Q: What chemical problem does this site pose? The target is a ketopantoate reductase family protein from Sporosarcina, possibly just one domain of it, and the binder is a 64-residue minibinder.

Target sequence: MLRKVLINCMINPLTAILQLRNGELLERKHAKILFDELFLEISNAFPEMQESLPKDAIEEVCRKTALNQSSMLKDRLNGNSMEIETIVTAVIKMAEKKGTPLPILKTLEKILFVLDGDDCS

Starting binder: SDEIEDLFNRLFEAISGFGENPQADKIVRIFARELEESEDGEDAERLKRLARILADFFYEIKRQ

Backbone model:
């Protein structure tokens, strides 16, 4: 379901890179700025989701799960492969098929692959 | 430019945590390559802002 994939794509990459629990994305000044920038990019690429998935809905998921580590962060901390392709690459590919690039998310994807690859060496 | 080089040096220091860090080097190289390829002024400014936000975040964490 696209809604769940986009929610995961907003939370998992950022928490894994910044090593934050879900609620901390909203509490840390620079994490919140990055969260807002990424949301604008994704929201513009998926206008069909704008009514059903406003920023506040994703923020509410962060608040309800505030003390949780995301699955991607857990994988990183445990030295396991992160599910970058199913969570991040899939969203990038969907947006590219529509002709709407996601430059911020694509950069985050590359960072995640560096973090994932170095853990396997 | 000097401004871009200063930004990338700051980002490297923020991520590396002192001493050698191959992940920090690779991450900075991602930004350098993306900036070189983006040639669009608006895309370039967004990439620089992203790098600055990441550097600011990691410096904030080190002070805590």
């Amino acid at each position: 379901m696209l809604r769940k994939v986009l929610i995961n794509c907003m939370i998992n990459p950022l928490t894994a890179i910044l090593q934050l629990r879900n609620g901390e994305l909203l509490e840390r000044k620079h994490a919140k700025i990055l969260f807002d920038e990424l949301f604008l990019e994704i929201s513009n690429a998926f206008p069909e989701m704008q009514e059903s998935l406003p920023k506040d809905a994703i923020e509410e998921v962060c608040r309800k799960t505030a003390l949780n580590q995301s699955s991607m962060l857990k994988d990183r901390l445990n030295g396991n492969s992160m599910e970058i392709e199913t969570i991040v690459t899939a969203v990038i590919k969907m947006a590219e098929k529509k002709g709407t690039p996601l430059p911020i998310l694509k950069t985050l994807e590359k960072i995640l692959f560096v973090l994932d690859g170095d853990d396997c060496s | 430019s000097d401004e871009i080089e200063d930004l990338f040096n700051r980002l490297f220091e923020a991520i590396s945590g002192f001493g050698e860090n191959p992940q920090a080097d690779k991450i900075v190289r991602i930004f350098a390559r993306e900036l070189e390829e983006s040639e669009d002024g608006e895309d370039a400014e967004r990439l620089k802002r992203l790098a600055r936000i990441l550097a600011d975040f990691f410096y904030e964490i080190k002070r805590q």

A: The site is mostly helical, with leucines, isoleucines and a valine lying among charged and polar side chains. A binder has to cover the greasy surface without burying a charge that has no partner. This one starts by presenting its second and third helices. All structures and binding effects discussed here are computed, not measured.

Q: What does Q23I+E60H do to the binder?

A: It ranks far lower than the starting design. Q23, in helix 2, lies against target V114, L115 and D118, whereas isoleucine touches only L115. In helix 3, histidine still meets target H30 but lacks the hydrogen bond that E60 makes. Either loss could matter.

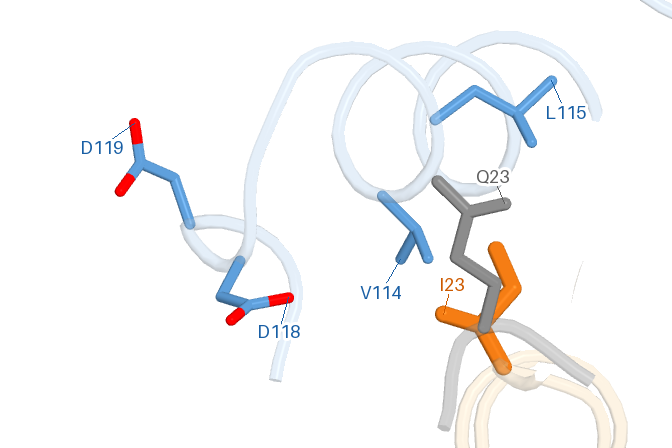
Q23I beside target V114, L115 and D118, with the old side chain in gray, the new one in orange and target residues in blue. Throughout, dashed lines are the polar contacts of just the one model drawn; some don't hold up in repeat predictions, and the text doesn't count them.

Q: And Q23R+F57L?

A: Predicted affinity is lower. R23 forms a salt bridge with target D118 but leaves L115. In helix 3, the smaller L57 keeps target L18 and H30 and trades L20 for A31, while binder E60 loses its hydrogen bond. The new charge pair and some added packing nearby apparently fail to compensate.

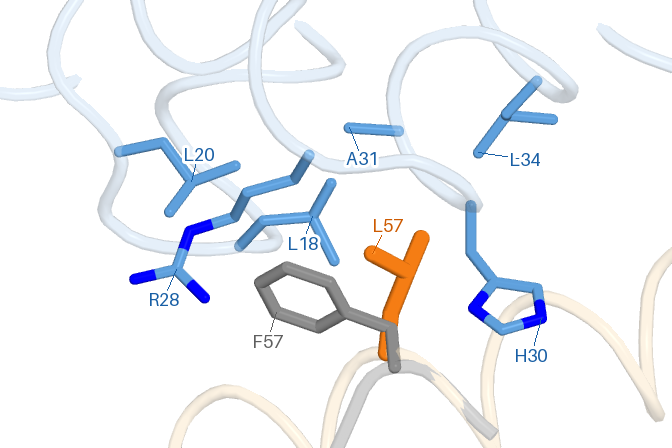
F57L among target L18, L20, H30 and A31.

Q: How does Q23V+E60D fare?

A: Predicted binding is essentially unchanged, so the parent stays. V23 touches only target D118, and the shorter D60 still hydrogen-bonds to target H30. This suggests that Q23's packing is dispensable and that either acid can serve at 60.

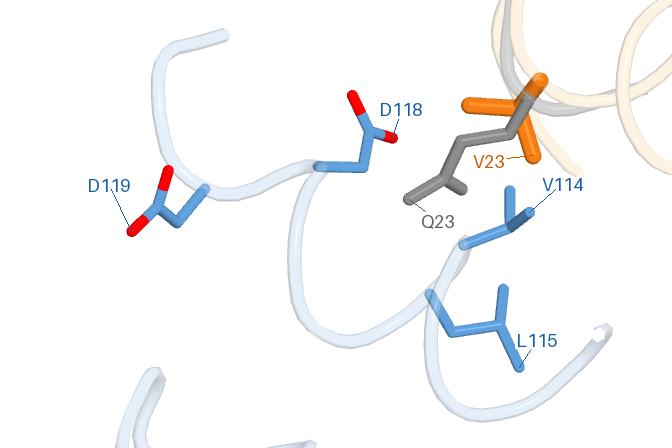
Q23V near target V114, L115 and D118.

Q: What about F31L+F58I?

A: The modelled interaction gets much weaker. In the parent, F31 in helix 2 rests on target T107 and I111, and F58 in helix 3 on target L18. The mutant cannot be placed reliably, so its contacts are unknown. Smaller side chains may underfill the interface, though the two mutations cannot be separated.

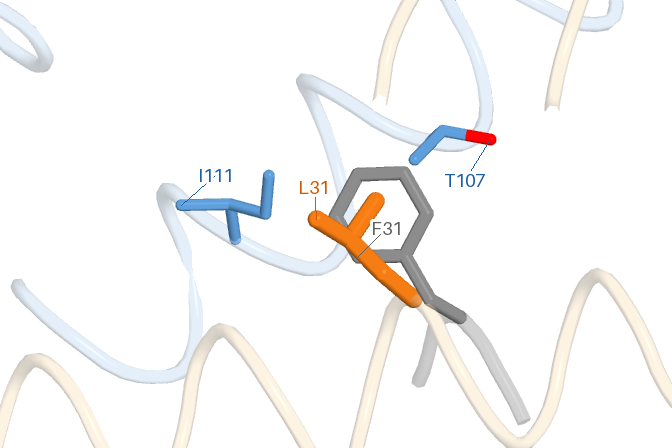
F31L with target T107 and I111.

Q: What happens with R49K+E60Q?

A: This mutant ranks lower. Both helix 3 positions keep their partners: K49 forms a salt bridge with target E37, and Q60 hydrogen-bonds to target H30. Elsewhere, binder I30 slips off target I111, while binder K26 and L47 gain contacts. These shifts offer no clear explanation.

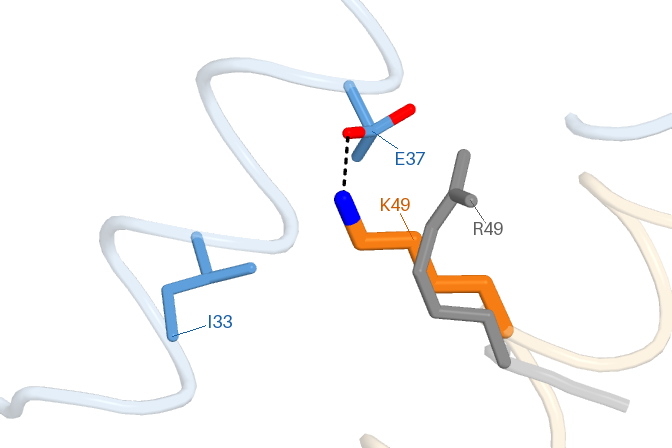
R49K beside target I33 and E37.

Q: How about R46Y+L50F?

A: Predicted binding is greatly reduced. Both sit in helix 3, where R46 only grazes target E41 and P103, and L50 rests on target T107. Y46 now lies on target I104, and F50 leaves T107 for target L34, I104 and L108. Despite the added hydrophobic contact, the rings may fit poorly, or the positive charge may be missed.

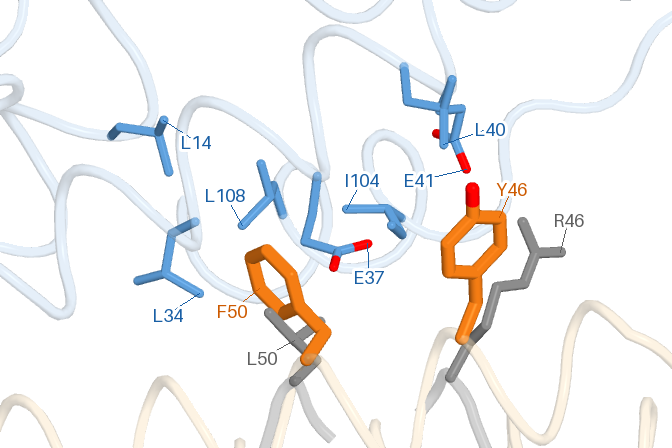
R46Y+L50F near target L34, E41, I104 and L108.

Q: What does R46E do alone?

A: Predicted affinity is far lower. The glutamate packs against target I104 but puts a negative charge close to target E41. Repulsion in place of a mild attraction is a plausible cause, so even a residue with little direct contact can matter.

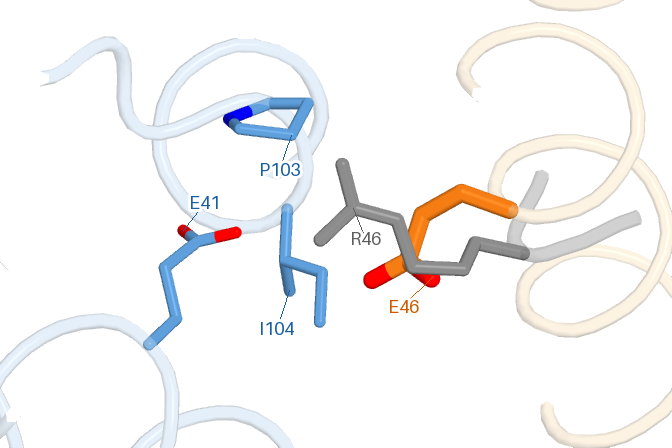
R46E with target E41, P103 and I104.

Q: And L54W+E60N?

A: It ranks far below the parent. L54, in helix 3, only brushes target L18, L34 and I111, which might suggest room to spare. The mutant has no dependable modelled placement, so neither new side chain's contacts can be read. Tryptophan may be too large, but losing the acid at 60 could contribute.

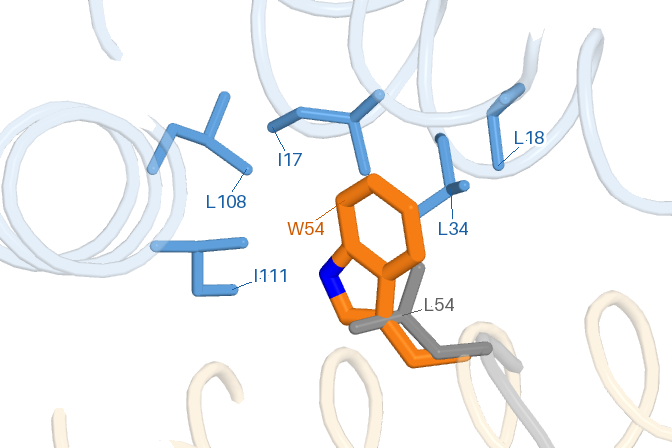
L54W facing target L18, L34 and I111.

Q: What comes of Q64E?

A: The modelled interaction gets much stronger, and this mutant becomes the parent. Q64, at the binder's C-terminus, hardly reaches target R28, whereas the similarly sized glutamate forms a salt bridge with it. That charge pair probably drives the gain. Farther away, binder E34 adds packing and a hydrogen bond to target T107, and binder R46 settles onto target P103.

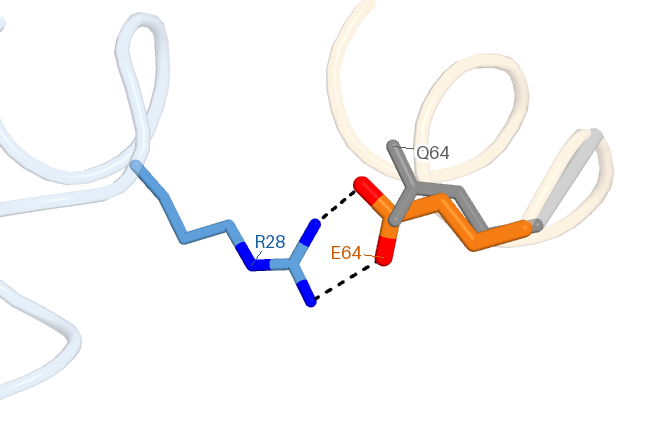
Q64E beside target R28.

Q: What is the effect of I53F+E64Q?

A: Predicted binding is sharply reduced. In helix 3, F53 keeps target I33 and L34 but loses the contact I53 has with target H30. Q64 gives up the salt bridge to target R28, and binder E34 leaves target T107. Undoing Q64E could explain the drop by itself, so the phenylalanine's share is uncertain.

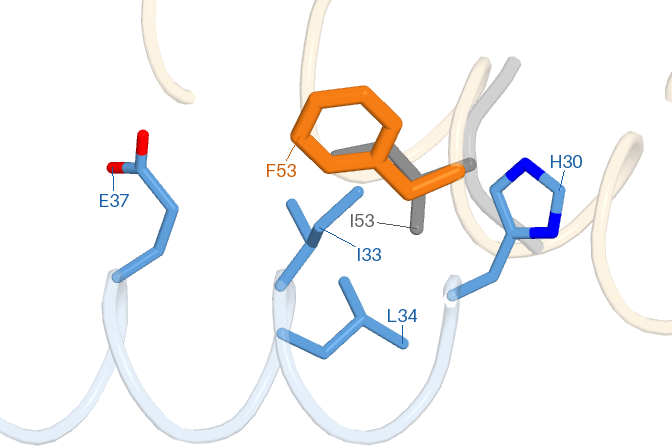
I53F among target H30, I33 and L34.

Q: And I53Y+E60H?

A: Predicted affinity is much lower. Y53 shifts from target H30 toward E37 while staying on I33 and L34, and H60 packs against target H30 as the parent's glutamate does. As in the I53F mutant, binder I27 loses target V114 and binder E34 loses target T107. A ring at 53 may dislodge helix 2, although E60H also appears in an earlier large drop.

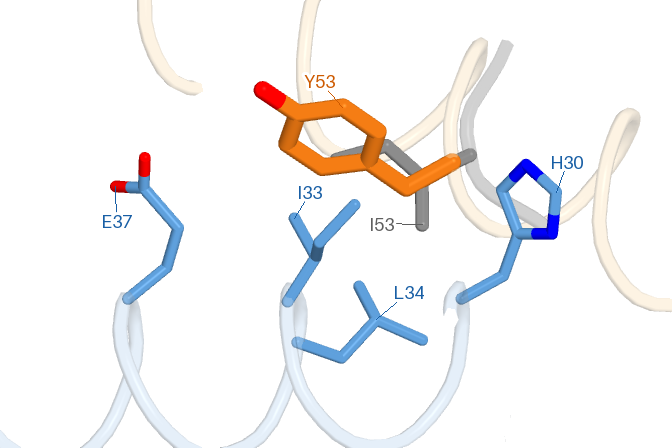
I53Y with target H30, I33, L34 and E37.

Q: How does R46I+E64D compare?

A: It ranks lower than the parent. I46 covers target P103 and I104 just as arginine does, and D64 retains the salt bridge to target R28. Binder E34 loses its packing on target T107. The contacts say little, but the missing positive charge or the shorter acid may be responsible.

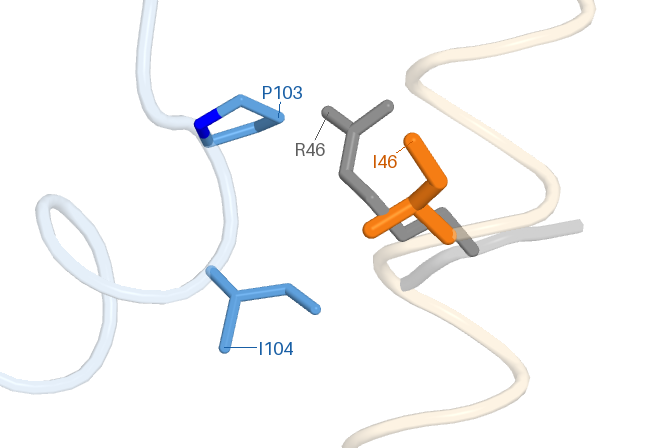
R46I against target P103 and I104.

Q: What about G19L+Q23E?

A: Predicted binding is improved, and both mutations are carried forward. G19, in the loop before helix 2, has no lasting contact, whereas leucine reaches target L115. E23 keeps target V114 but leaves L115 and D118. Leucine plausibly gives L115 a better hydrophobic partner, though neither mutation is tested alone.

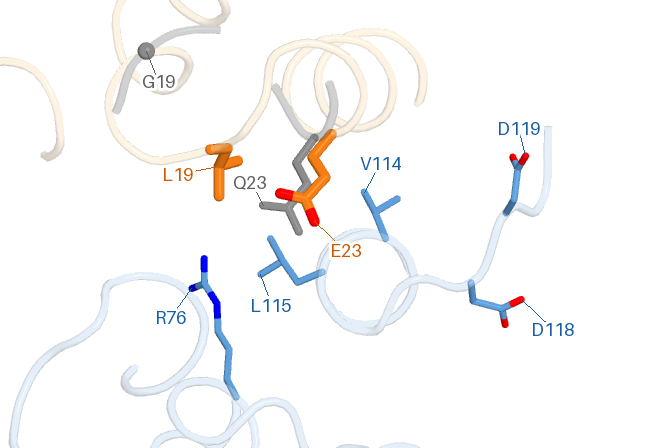
G19L+Q23E near target V114, L115 and D118.

Q: What does D56N do?

A: It ranks about level with the parent, which is retained. Both side chains lie against target H30 from helix 3, and binder F57 adds a contact with target A31. The negative charge at 56 appears unnecessary.

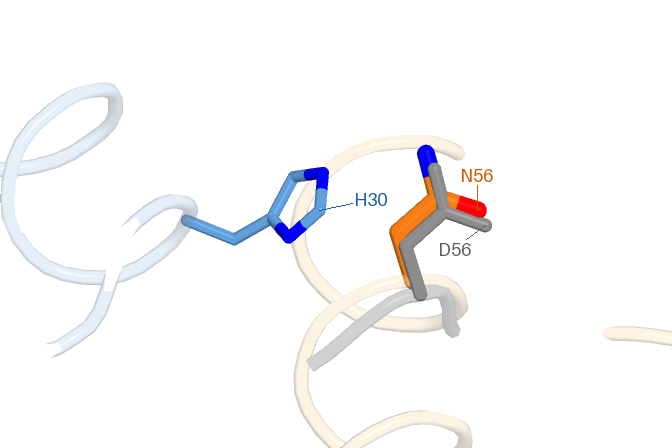
D56N beside target H30.

Q: How does I15L+I61K fare?

A: Predicted affinity is higher, making this the new parent. Position 15, in helix 1, has no sustained target contact with either side chain. In helix 3, I61 leans on target R28, whereas K61 hydrogen-bonds to the backbone of target L18 and Q19. Lysine's amine suits backbone carbonyls and is the likelier cause, but L15 could help indirectly.

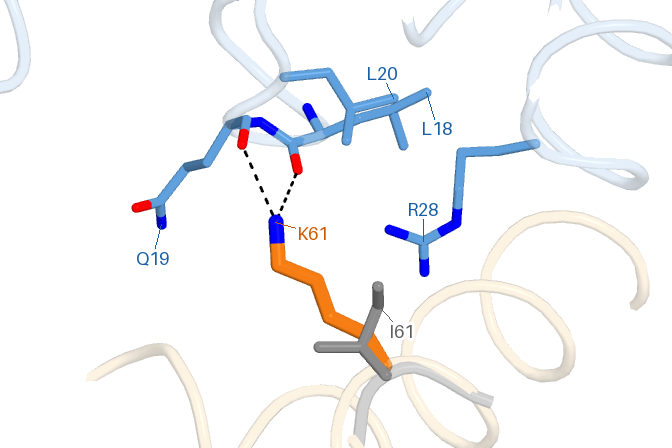
I61K with target L18, Q19 and R28.

Q: And I27V+R33E?

A: The modelled interaction is about as strong as before, and neither helix 2 mutation is kept. V27 covers target I111 and V114 as isoleucine does, despite being smaller. Binder position 33 stays clear of the target either way, which may be why its charge reversal is tolerated.

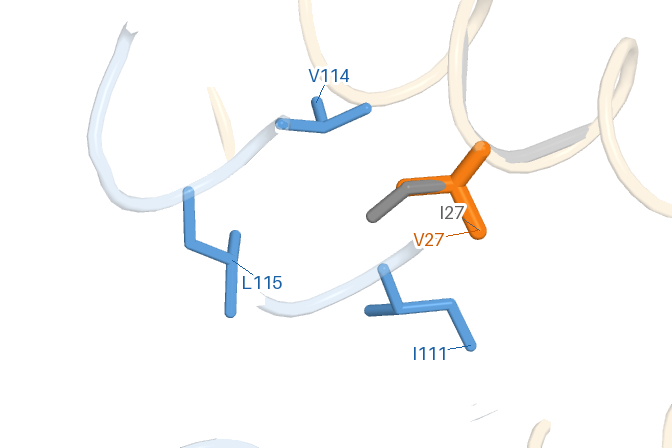
I27V against target I111 and V114.

Q: What happens with I30V+E34Q?

A: Predicted binding is roughly unchanged, so the parent stands. In helix 2, V30 keeps target K110 but loses I111. Q34 retains the hydrogen bond to target T107 and gives up the salt bridge to K110. Meanwhile, binder R46 leaves target P103 and I104 to pair with E41, so gains and losses may cancel.

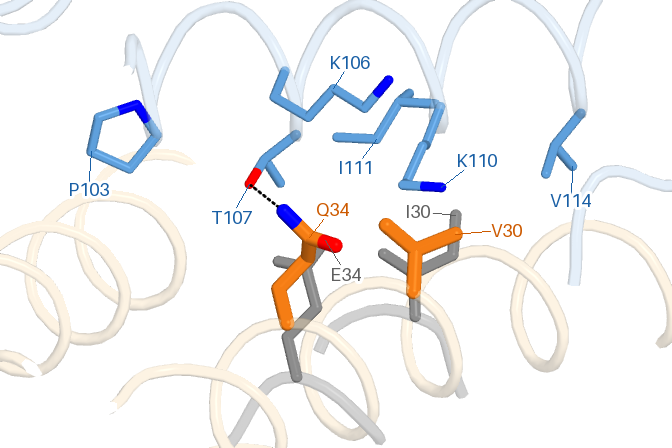
I30V+E34Q near target T107, K110 and I111.

Q: Which design ranks highest overall?

A: The one carrying I15L+G19L+Q23E+I61K+Q64E. It ranks far above the start, and its interface is predicted with confidence.

Final binder: SDEIEDLFNRLFEALSGFLENPEADKIVRIFARELEESEDGEDAERLKRLARILADFFYEKKRE

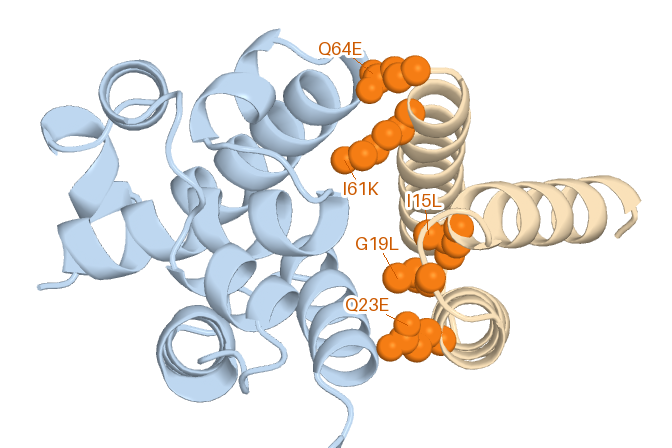
The whole final complex, with the target in pale blue, the binder in pale orange and side chains that differ from the start as orange spheres.

Q: What does this target want from a binder?

A: The predictions favor a hydrophobic center with well-matched polar edges. Binder L19, I27, I30 and F31 cover the target helix running from T107 to L115, joined by L50 on T107. Binder I53 meets target H30 and I33, while F57 and F58 cover target L18. Valine appears tolerable at 27 and 30.

At the edges, the clearest preference is for glutamate at binder 64, facing target R28. The predictions also favor lysine at 61 for the backbone of target L18 and Q19, arginine at 49 for target E37, and arginine at 46 near target E41. An acid at 60 suits target H30, and a hydrogen-bonding side chain at 34 suits target T107. Binder positions 23, 33 and 56 seem more forgiving.

The clearest thing to avoid is an acid at binder 46. Mutants with aromatic rings at 50, 53 or 54, histidine at 60, or smaller replacements for the phenylalanines at 31, 57 and 58 also rank lower, though each carries more than one mutation, so those cautions are less certain.